Mutating a minibinder against pyridoxine 5'-phosphate synthase

The starting design was a 63-residue minibinder directed at pyridoxine 5'-phosphate synthase from Solidesulfovibrio magneticus.

Target sequence: MPLLAVNVDHVATIRQARLAKSPDPVAAAALAELGGARAIIVHLREDRRHIGDRDVHVLRETIKTRLHLEMAATEEMLGIALKRKPDMVCLVPEKRQELTTEGGLGVAGREAELAAYVAKLAEAGIPTSLFIDPDPRQIEASKAVGAAYVELHTGAFADAATPAARQKELDRLLAAIPLAKSQGLGVNLGHGLDYDNIYAFKDTPGVSEYSIGHSIVARAVLTGMVEAVSTMCAIIDGFPD

Starting binder sequence: MKFFAHLISKDEEILDEVAILLVEIGKTLPGNDPEKIIEYMKEELGDSENAKKVVEKIKKRLS

Computed backbone of the complex, before any changes:
């Protein structure tokens, strides 16, 4: 069965709205683990707009499960990853020039640069995931740069305006999963997944992990973190390996 | 089950942060009662030296 990775960035977003001490994403992560999360995701942005350096440090020391660090492929972020030693780094775009038009990290065309970056993380024992469009060129490029995983961008599926557009984007994802697996990549899914659209994957094998943030935090505002996480865990528990 | 017990094996520096997170979690308990929070955390953390240190830090923050 696939695992749930819970992104707690938007807990920190609420804290930063008033430059407060609460809600603490470290406390939210502990509650997410109590609810059944098998990994905690935070995105440490260069501008620290929500997650801060303290959050990454204390999370590394306090979570029971795995720490997945989302970050841009920069020298500053490499130094932080090598110091804190997350269980996985997910490379994500932060600047316009790093994006594809669909919102993923543009790996194709940047293979040499990213391969050197990924190799530094791999030498330190840190596997890398790349947040990419469900596109064969980006998948092949991700394998070429030495990624252990891809996270296939589900945003076009999640944001589709019509049932026909939604089905087209779902078909892209369903084709991309076995393609990435055939190249020896682990496959995660993320962005825009919620308590309704997650069922599109109920019969989909080959997904290692669902990375979910906003919809879980939004529900948790109304019902509490443990309930929000345990409900998502219960849904994906029935999904195939 | 002692879900938070893994937190007490950490360095002294991290025990301050452990107390902070456990106070925040404890305040979600009904009534926000310091004595009930302390009692709950004693049960969760056990009786080790580090557990006792964390409980004392929690008491200070709730006072």
């Amino acid at each position: 069965m696939p695992l749930l990775a819970v992104n707690v960035d938007h807990v920190a977003t609420i804290r930063q709205a008033r430059l407060a001490k609460s809600p603490d994403p470290v406390a939210a992560a502990a509650l997410a683990e109590l609810g059944g999360a098998r990994a905690i995701i935070v995105h440490l942005r260069e501008d620290r707009r929500h997650i801060g350096d303290r959050d990454v440090h204390v999370l590394r020391e306090t979570i029971k499960t795995r720490l997945h660090l989302e970050m841009a492929a920069t020298e500053e972020m490499l130094g932080i990853a090598l110091k804190r030693k997350p269980d996985m780094v997910c490379l994500v775009p932060e600047k316009r020039q790093e994006l594809t038009t669909e919102g993923g990290l543009g790996v194709a065309g940047r293979e040499a640069e990213l391969a050197a970056y990924v190799a530094k993380l791999a030498e330190a024992g840190i596997p890398t995931s790349l947040f990419i469009d469900p596109d064969p060129r980006q998948i092949e490029a991700s394998k070429a740069v030495g990624a252990a995983y891809v996270e296939l961008h589900t945003g076009a599926f999640a944001d589709a305006a019509t049932p026909a557009a939604r089905q087209k984007e779902l078909d892209r994802l369903l084709a991309a999963i076995p393609l990435a697996k055939s190249q020896g990549l682990g496959v995660n899914l993320g962005h825009g997944l919620d308590y309704d659209n997650i069922y599109a994957f109920k019969d989909t094998p080959g997904v290692s992990e669902y990375s979910i943030g906003h919809s879980i935090v939004a529900r948790a505002v109304l019902t509490g973190m443990v309930e929000a996480v345990s409900t998502m865990c219960a849904i994906i528990d029935g999904f195939p390996d | 089950m002692k879900f938070f017990a893994h937190l007490i094996s950490k360095d002294e520096e991290i025990l301050d942060e452990v107390a902070i997170l456990l106070v925040e979690i404890g305040k979600t308990l009904p009534g926000n009662d310091p004595e009930k929070i302390i009692e709950y955390m004693k049960e969760e953390l056990g009786d080790s030296e580090n557990a006792k240190k964390v409980v004392e830090k929690i008491k200070k923050r709730l006072s």

All structures here were predicted, and every reported effect comes from a computed interface score, with nothing measured.

The binder sat on the target through its opening loop and first helix. In the loop, Phe3 lay against target Glu33 and Leu34, while His6 and Lys10 hydrogen-bonded to the target backbone at Thr62 and Glu61, respectively. Along the helix, Glu17 formed a salt bridge with target Arg54, and Leu21 and Ile25 covered a largely nonpolar target patch including Val26, Ala27 and Leu31.

1. The first round made L15Q+V18I+I25V. Binder Leu15 had no lasting target contact, Val18 grazed target Thr62, and Ile25 rested on target Ala27 and Leu31. Predicted affinity rose sharply, and this became the working design. Val25 kept the contact with target Leu31, and the backbone of binder Phe3 gained a hydrogen bond to target Lys64. Binder Lys10 left target Glu61, and binder Glu24 stopped packing against target Asp24. The smaller valine may have let the binder settle differently, though no single mutation can take the credit.

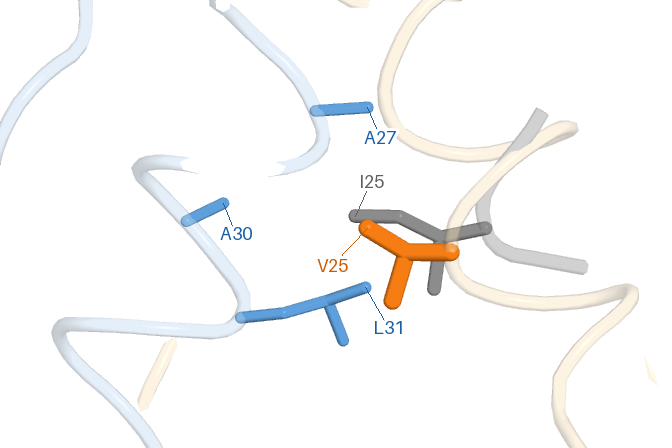
I25V beside target Ala27, Ala30 and Leu31, with the old side chain gray, the new one orange and target residues blue. In every panel, a dashed line is a polar contact in that particular model; the text follows the consensus of the predictions, so the two can differ.

2. Next came I18H+E24K. Binder Ile18 brushed target Thr62, and binder Glu24 lay on target Ala27, near the like-charged target Asp24. The result was a large predicted loss. The binder could not be placed reliably, so its new contacts were unknown. Lysine near an aspartate looks attractive on paper, but either it or the polar histidine may have disturbed the helix's seating.

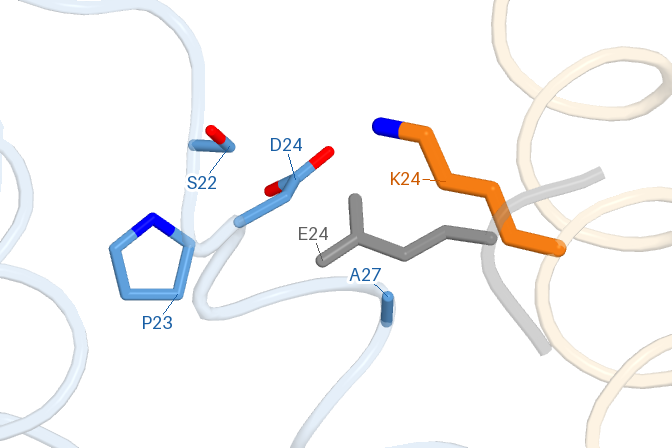
E24K with target Ser22, Pro23, Asp24 and Ala27.

3. F3W+L21M+V25F changed three nonpolar residues. Binder Phe3 had touched target Glu33, Leu34 and Lys64; Leu21, target Val26, Ala27 and Thr62; and Val25, target Leu31. The variant was inferior by the score. The binder shifted: Trp3 moved onto target Leu31, Met21 met target Asp24, Val26 and Ala27, and Phe25 found no stable partner. Binder Met1 and Phe4 gained contacts, but His6 lost its hydrogen bond. The larger rings probably did not fit the earlier arrangement.

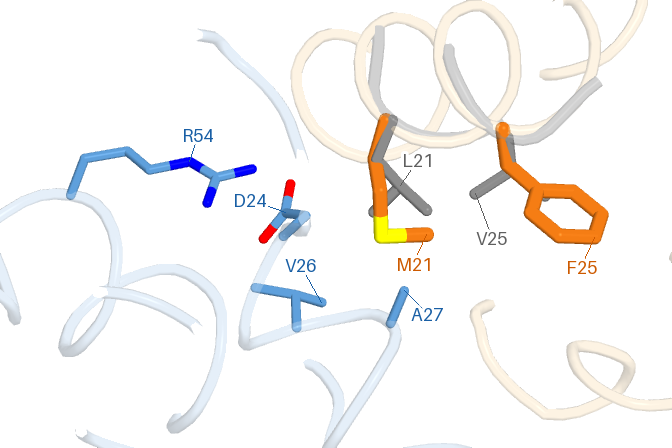
L21M+V25F with target Asp24, Val26, Ala27 and Arg54, the earlier binder superimposed on the new pose.

4. F3K+H6E altered the loop, where binder Phe3 and His6 both touched target Lys64 and each supplied a hydrogen bond to the target. The calculation strongly disfavored the pair. No dependable binding mode emerged, suggesting that flexible, charged side chains could not stand in for one or both rings.

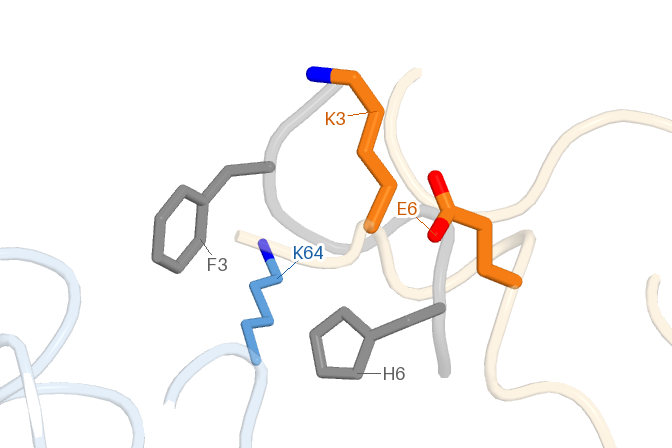
F3K+H6E with target Lys64, the earlier binder superimposed on the new pose.

5. This round tried H6P+E17D+T28E. Binder His6 bonded to the backbone of target Thr62, Glu17 met target Arg54 and Val58, and Thr28 skimmed target Leu31. Predicted affinity fell steeply, and the binder's position became uncertain. Any of the three could be responsible: proline cannot donate a hydrogen bond, aspartate has less reach than glutamate, and Glu28 would bring charge near a leucine.

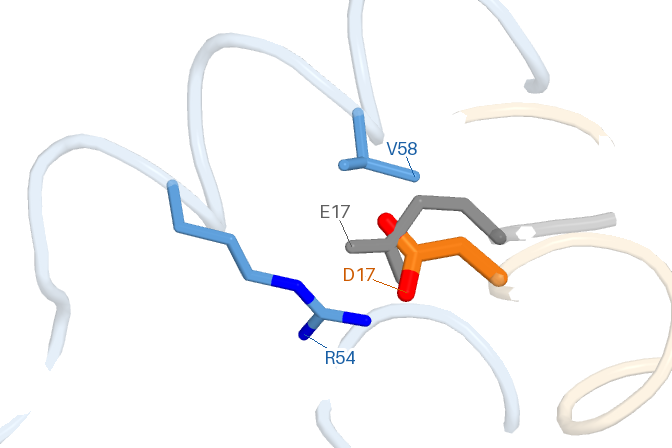
E17D with target Arg54 and Val58.

6. I14H+E17W+L21Q ran along the first helix. Binder Ile14 leaned on target Glu61, Glu17 paired with target Arg54, and Leu21 covered the nonpolar patch. The set was expected to hurt greatly. There was no trustworthy placement to inspect, but removing a salt bridge while making two packing residues polar offers a plausible reason.

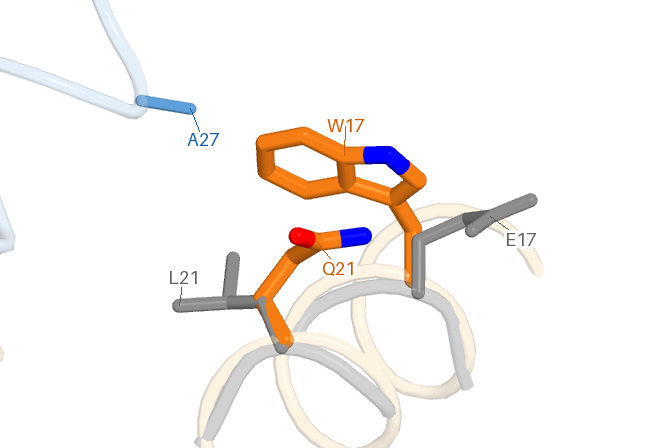
E17W+L21Q with target Ala27, the earlier binder superimposed on the new pose.

7. In V25I+I38V+S48D, only binder Val25 had a steady target contact, with Leu31. The round brought a predicted loss. Ile25 still touched that leucine, but binder Phe3 lost its backbone hydrogen bond, Leu21 left target Val26, and Glu17 approached the like-charged target Asp24. That hydrogen bond had appeared with valine in round 1, hinting that one extra carbon at position 25 changes the seating, although other mutations accompanied it both times.

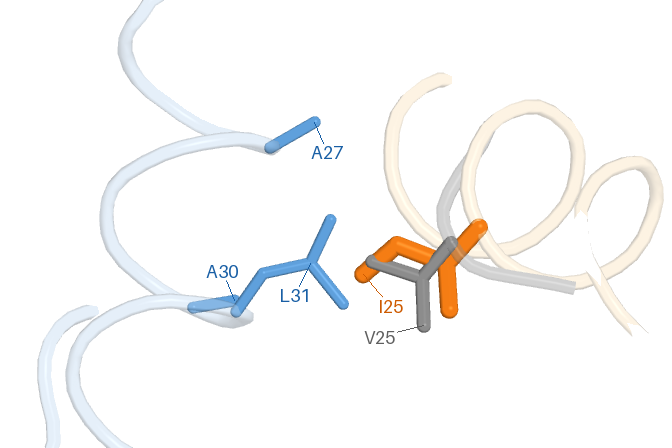
V25I with target Ala27, Ala30 and Leu31.

8. K2E+L7T+I20R followed. Binder Leu7 packed against target Thr62, while Lys2 and Ile20 made glancing contact with target Lys64 and Asp24, respectively. This variant was far inferior by the score and had no well-defined position on the target. Losing the leucine's bulk may have loosened the loop, but the two charge changes could also have contributed.

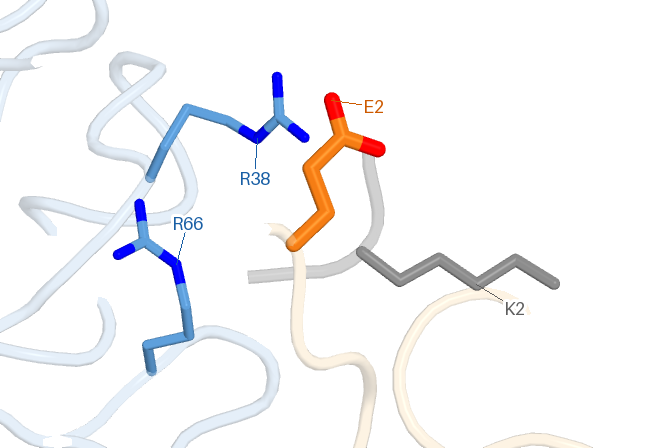
K2E with target Arg38 and Arg66, the earlier binder superimposed on the new pose.

9. F3D+H6Y+L21K replaced the binder's two rings beside target Lys64 and its leucine over target Val26, Ala27 and Thr62. A large predicted loss followed, with no reliable complex. Burying a charge costs favorable interactions with water, which probably made aspartate and lysine poor substitutes at these packing positions.

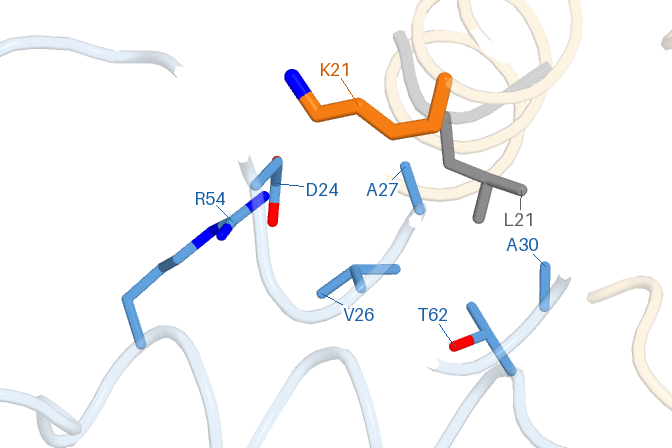
L21K with target Asp24, Val26, Ala27, Ala30, Arg54 and Thr62.

10. L21D+E24L+V25W changed binder Leu21 and Glu24, both on target Ala27, and Val25, on target Leu31. The calculation heavily disfavored it and gave no firm placement. Any relief of repulsion from target Asp24 was perhaps outweighed by a new acid at position 21 and a bulky ring at 25. The working design remained that of round 1.

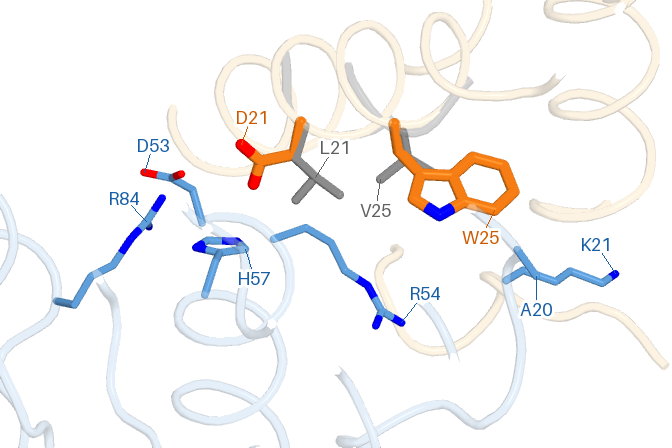
L21D+V25W with target Ala20, Lys21, Asp53, Arg54, His57 and Arg84, the earlier binder superimposed on the new pose.

11. L21M+M41F paired binder Leu21, on target Val26, Ala27 and Thr62, with Met41, a second-helix residue without steady target contact. Predicted affinity rose, and both mutations entered the working design. Met21 covered target Val26 and Ala27, binder Ile18 closed onto target Thr62, and binder Leu29 reached target Leu31. Flexible methionine may have eased the fit, or Phe41, still off the interface, may have adjusted the fold. The loss in round 3 thus need not have come from methionine.

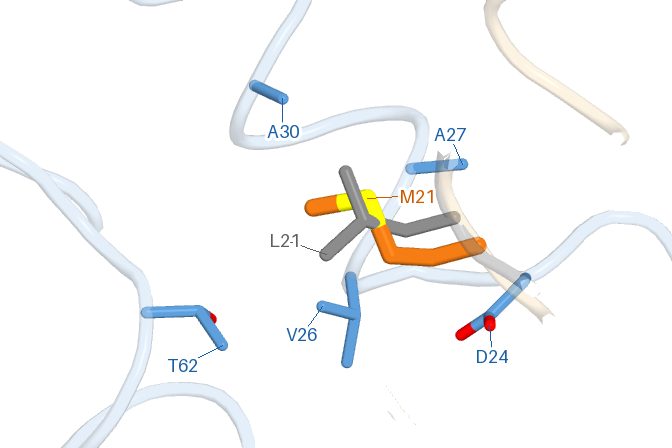
L21M with target Asp24, Val26, Ala27, Ala30 and Thr62.

12. A5R+I8V+I18T changed two binder loop residues lacking steady target contacts, along with Ile18, which rested on target Thr62. Predicted affinity was essentially unchanged, and the working design was kept. Arg5 and Val8 stayed off the interface, Thr18 only grazed target Thr62, and binder Leu29 left target Leu31 and Leu34. Those contacts may have mattered little, or their loss was offset.

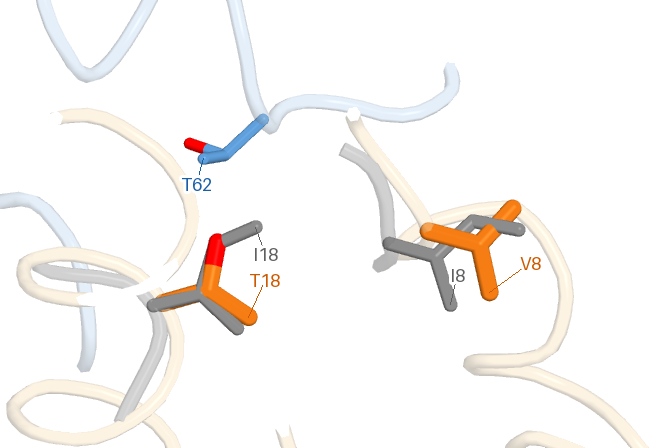
I8V+I18T with target Thr62.

13. I8V+I18T+P30V again changed binder Ile8 and Ile18, the latter on target Thr62, and added Pro30, which had no lasting target contact. This gave a predicted gain and became the working design. Thr18 brushed target Thr62, binder Met21 now packed there too, and neither new valine engaged the target. Comparison with round 12 points to adding Val30 or omitting Arg5; replacing proline may have relaxed the end of the helix.

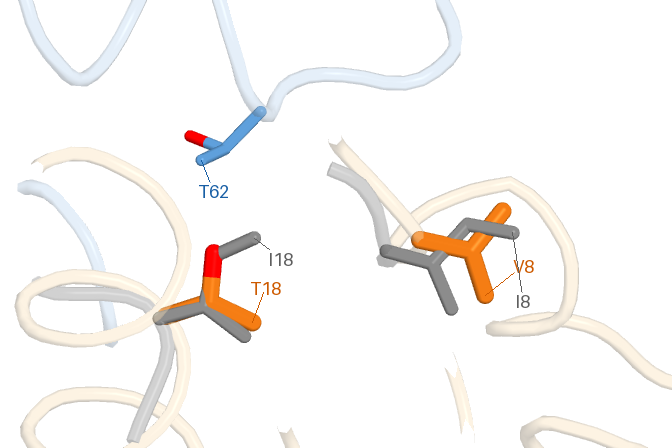
I8V+I18T shown alongside target Thr62.

14. V8I+M21L+V25L exchanged nonpolar residues. Binder Val8 was off the interface, Met21 touched target Val26, Ala27 and Thr62, and Val25 touched target Ala27 and Leu31. Predicted affinity fell sharply, and the mutations were dropped. Leu21 lacked the contact with target Thr62, Leu25 added target Ala30, and binder Ile14 left target His57, while binder Glu24 moved away from target Asp24. A larger residue at 25 may again have displaced the helix, though these modest changes do not explain the size of the loss.

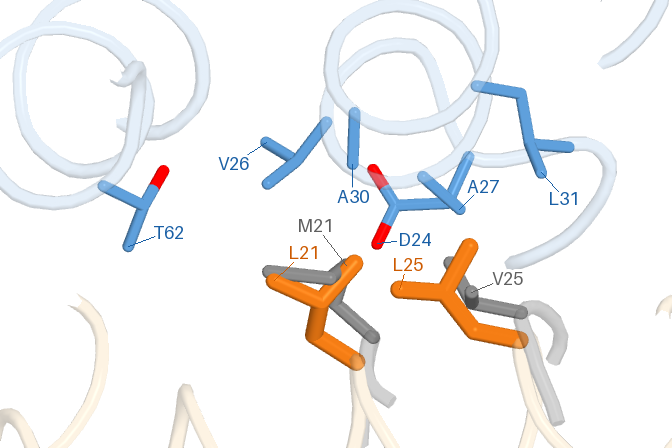
M21L+V25L with target Asp24, Val26, Ala27, Ala30, Leu31 and Thr62.

The best design came from round 13. It carried I8V+L15Q+V18T+L21M+I25V+P30V+M41F, had a confidently predicted interface, and was far superior to the start by the score.

Final binder sequence: MKFFAHLVSKDEEIQDETAIMLVEVGKTLVGNDPEKIIEYFKEELGDSENAKKVVEKIKKRLS

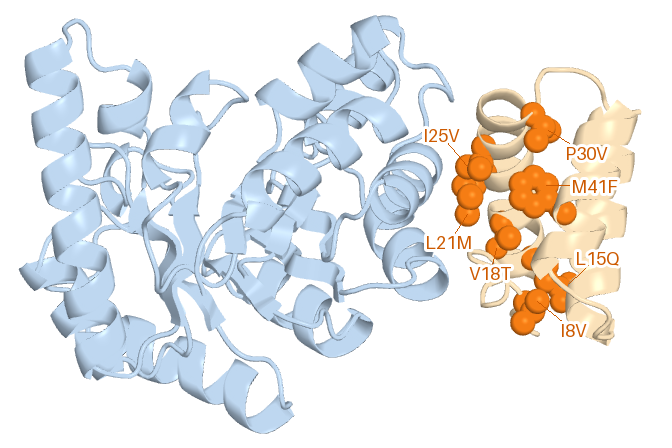
The whole final complex, with the target pale blue, the binder pale orange and side chains that differ from the start as orange spheres.

For this target, the predictions favor a binder that engages through both loop and helix. In the loop, they favor an aromatic Phe3 against target Glu33, Leu34 and Lys64, with a hydrogen-bonding His6 and a nonpolar Leu7 at target Thr62. In the helix, they favor a nonpolar Ile14 on target His57 and Glu61, a long acidic Glu17 at target Arg54, and a nonpolar residue at 21, methionine in the best design, over target Val26 and Ala27. A compact Val25 suits target Leu31, with binder Thr28 and Leu29 alongside, and binder Glu24 is tolerated despite the nearby target Asp24.

The predictions disfavor charge at binder position 3, polar or charged residues at 21, anything larger than valine at 25, and replacing His6 or Glu17. Each preference is an inference, since every round combined several mutations.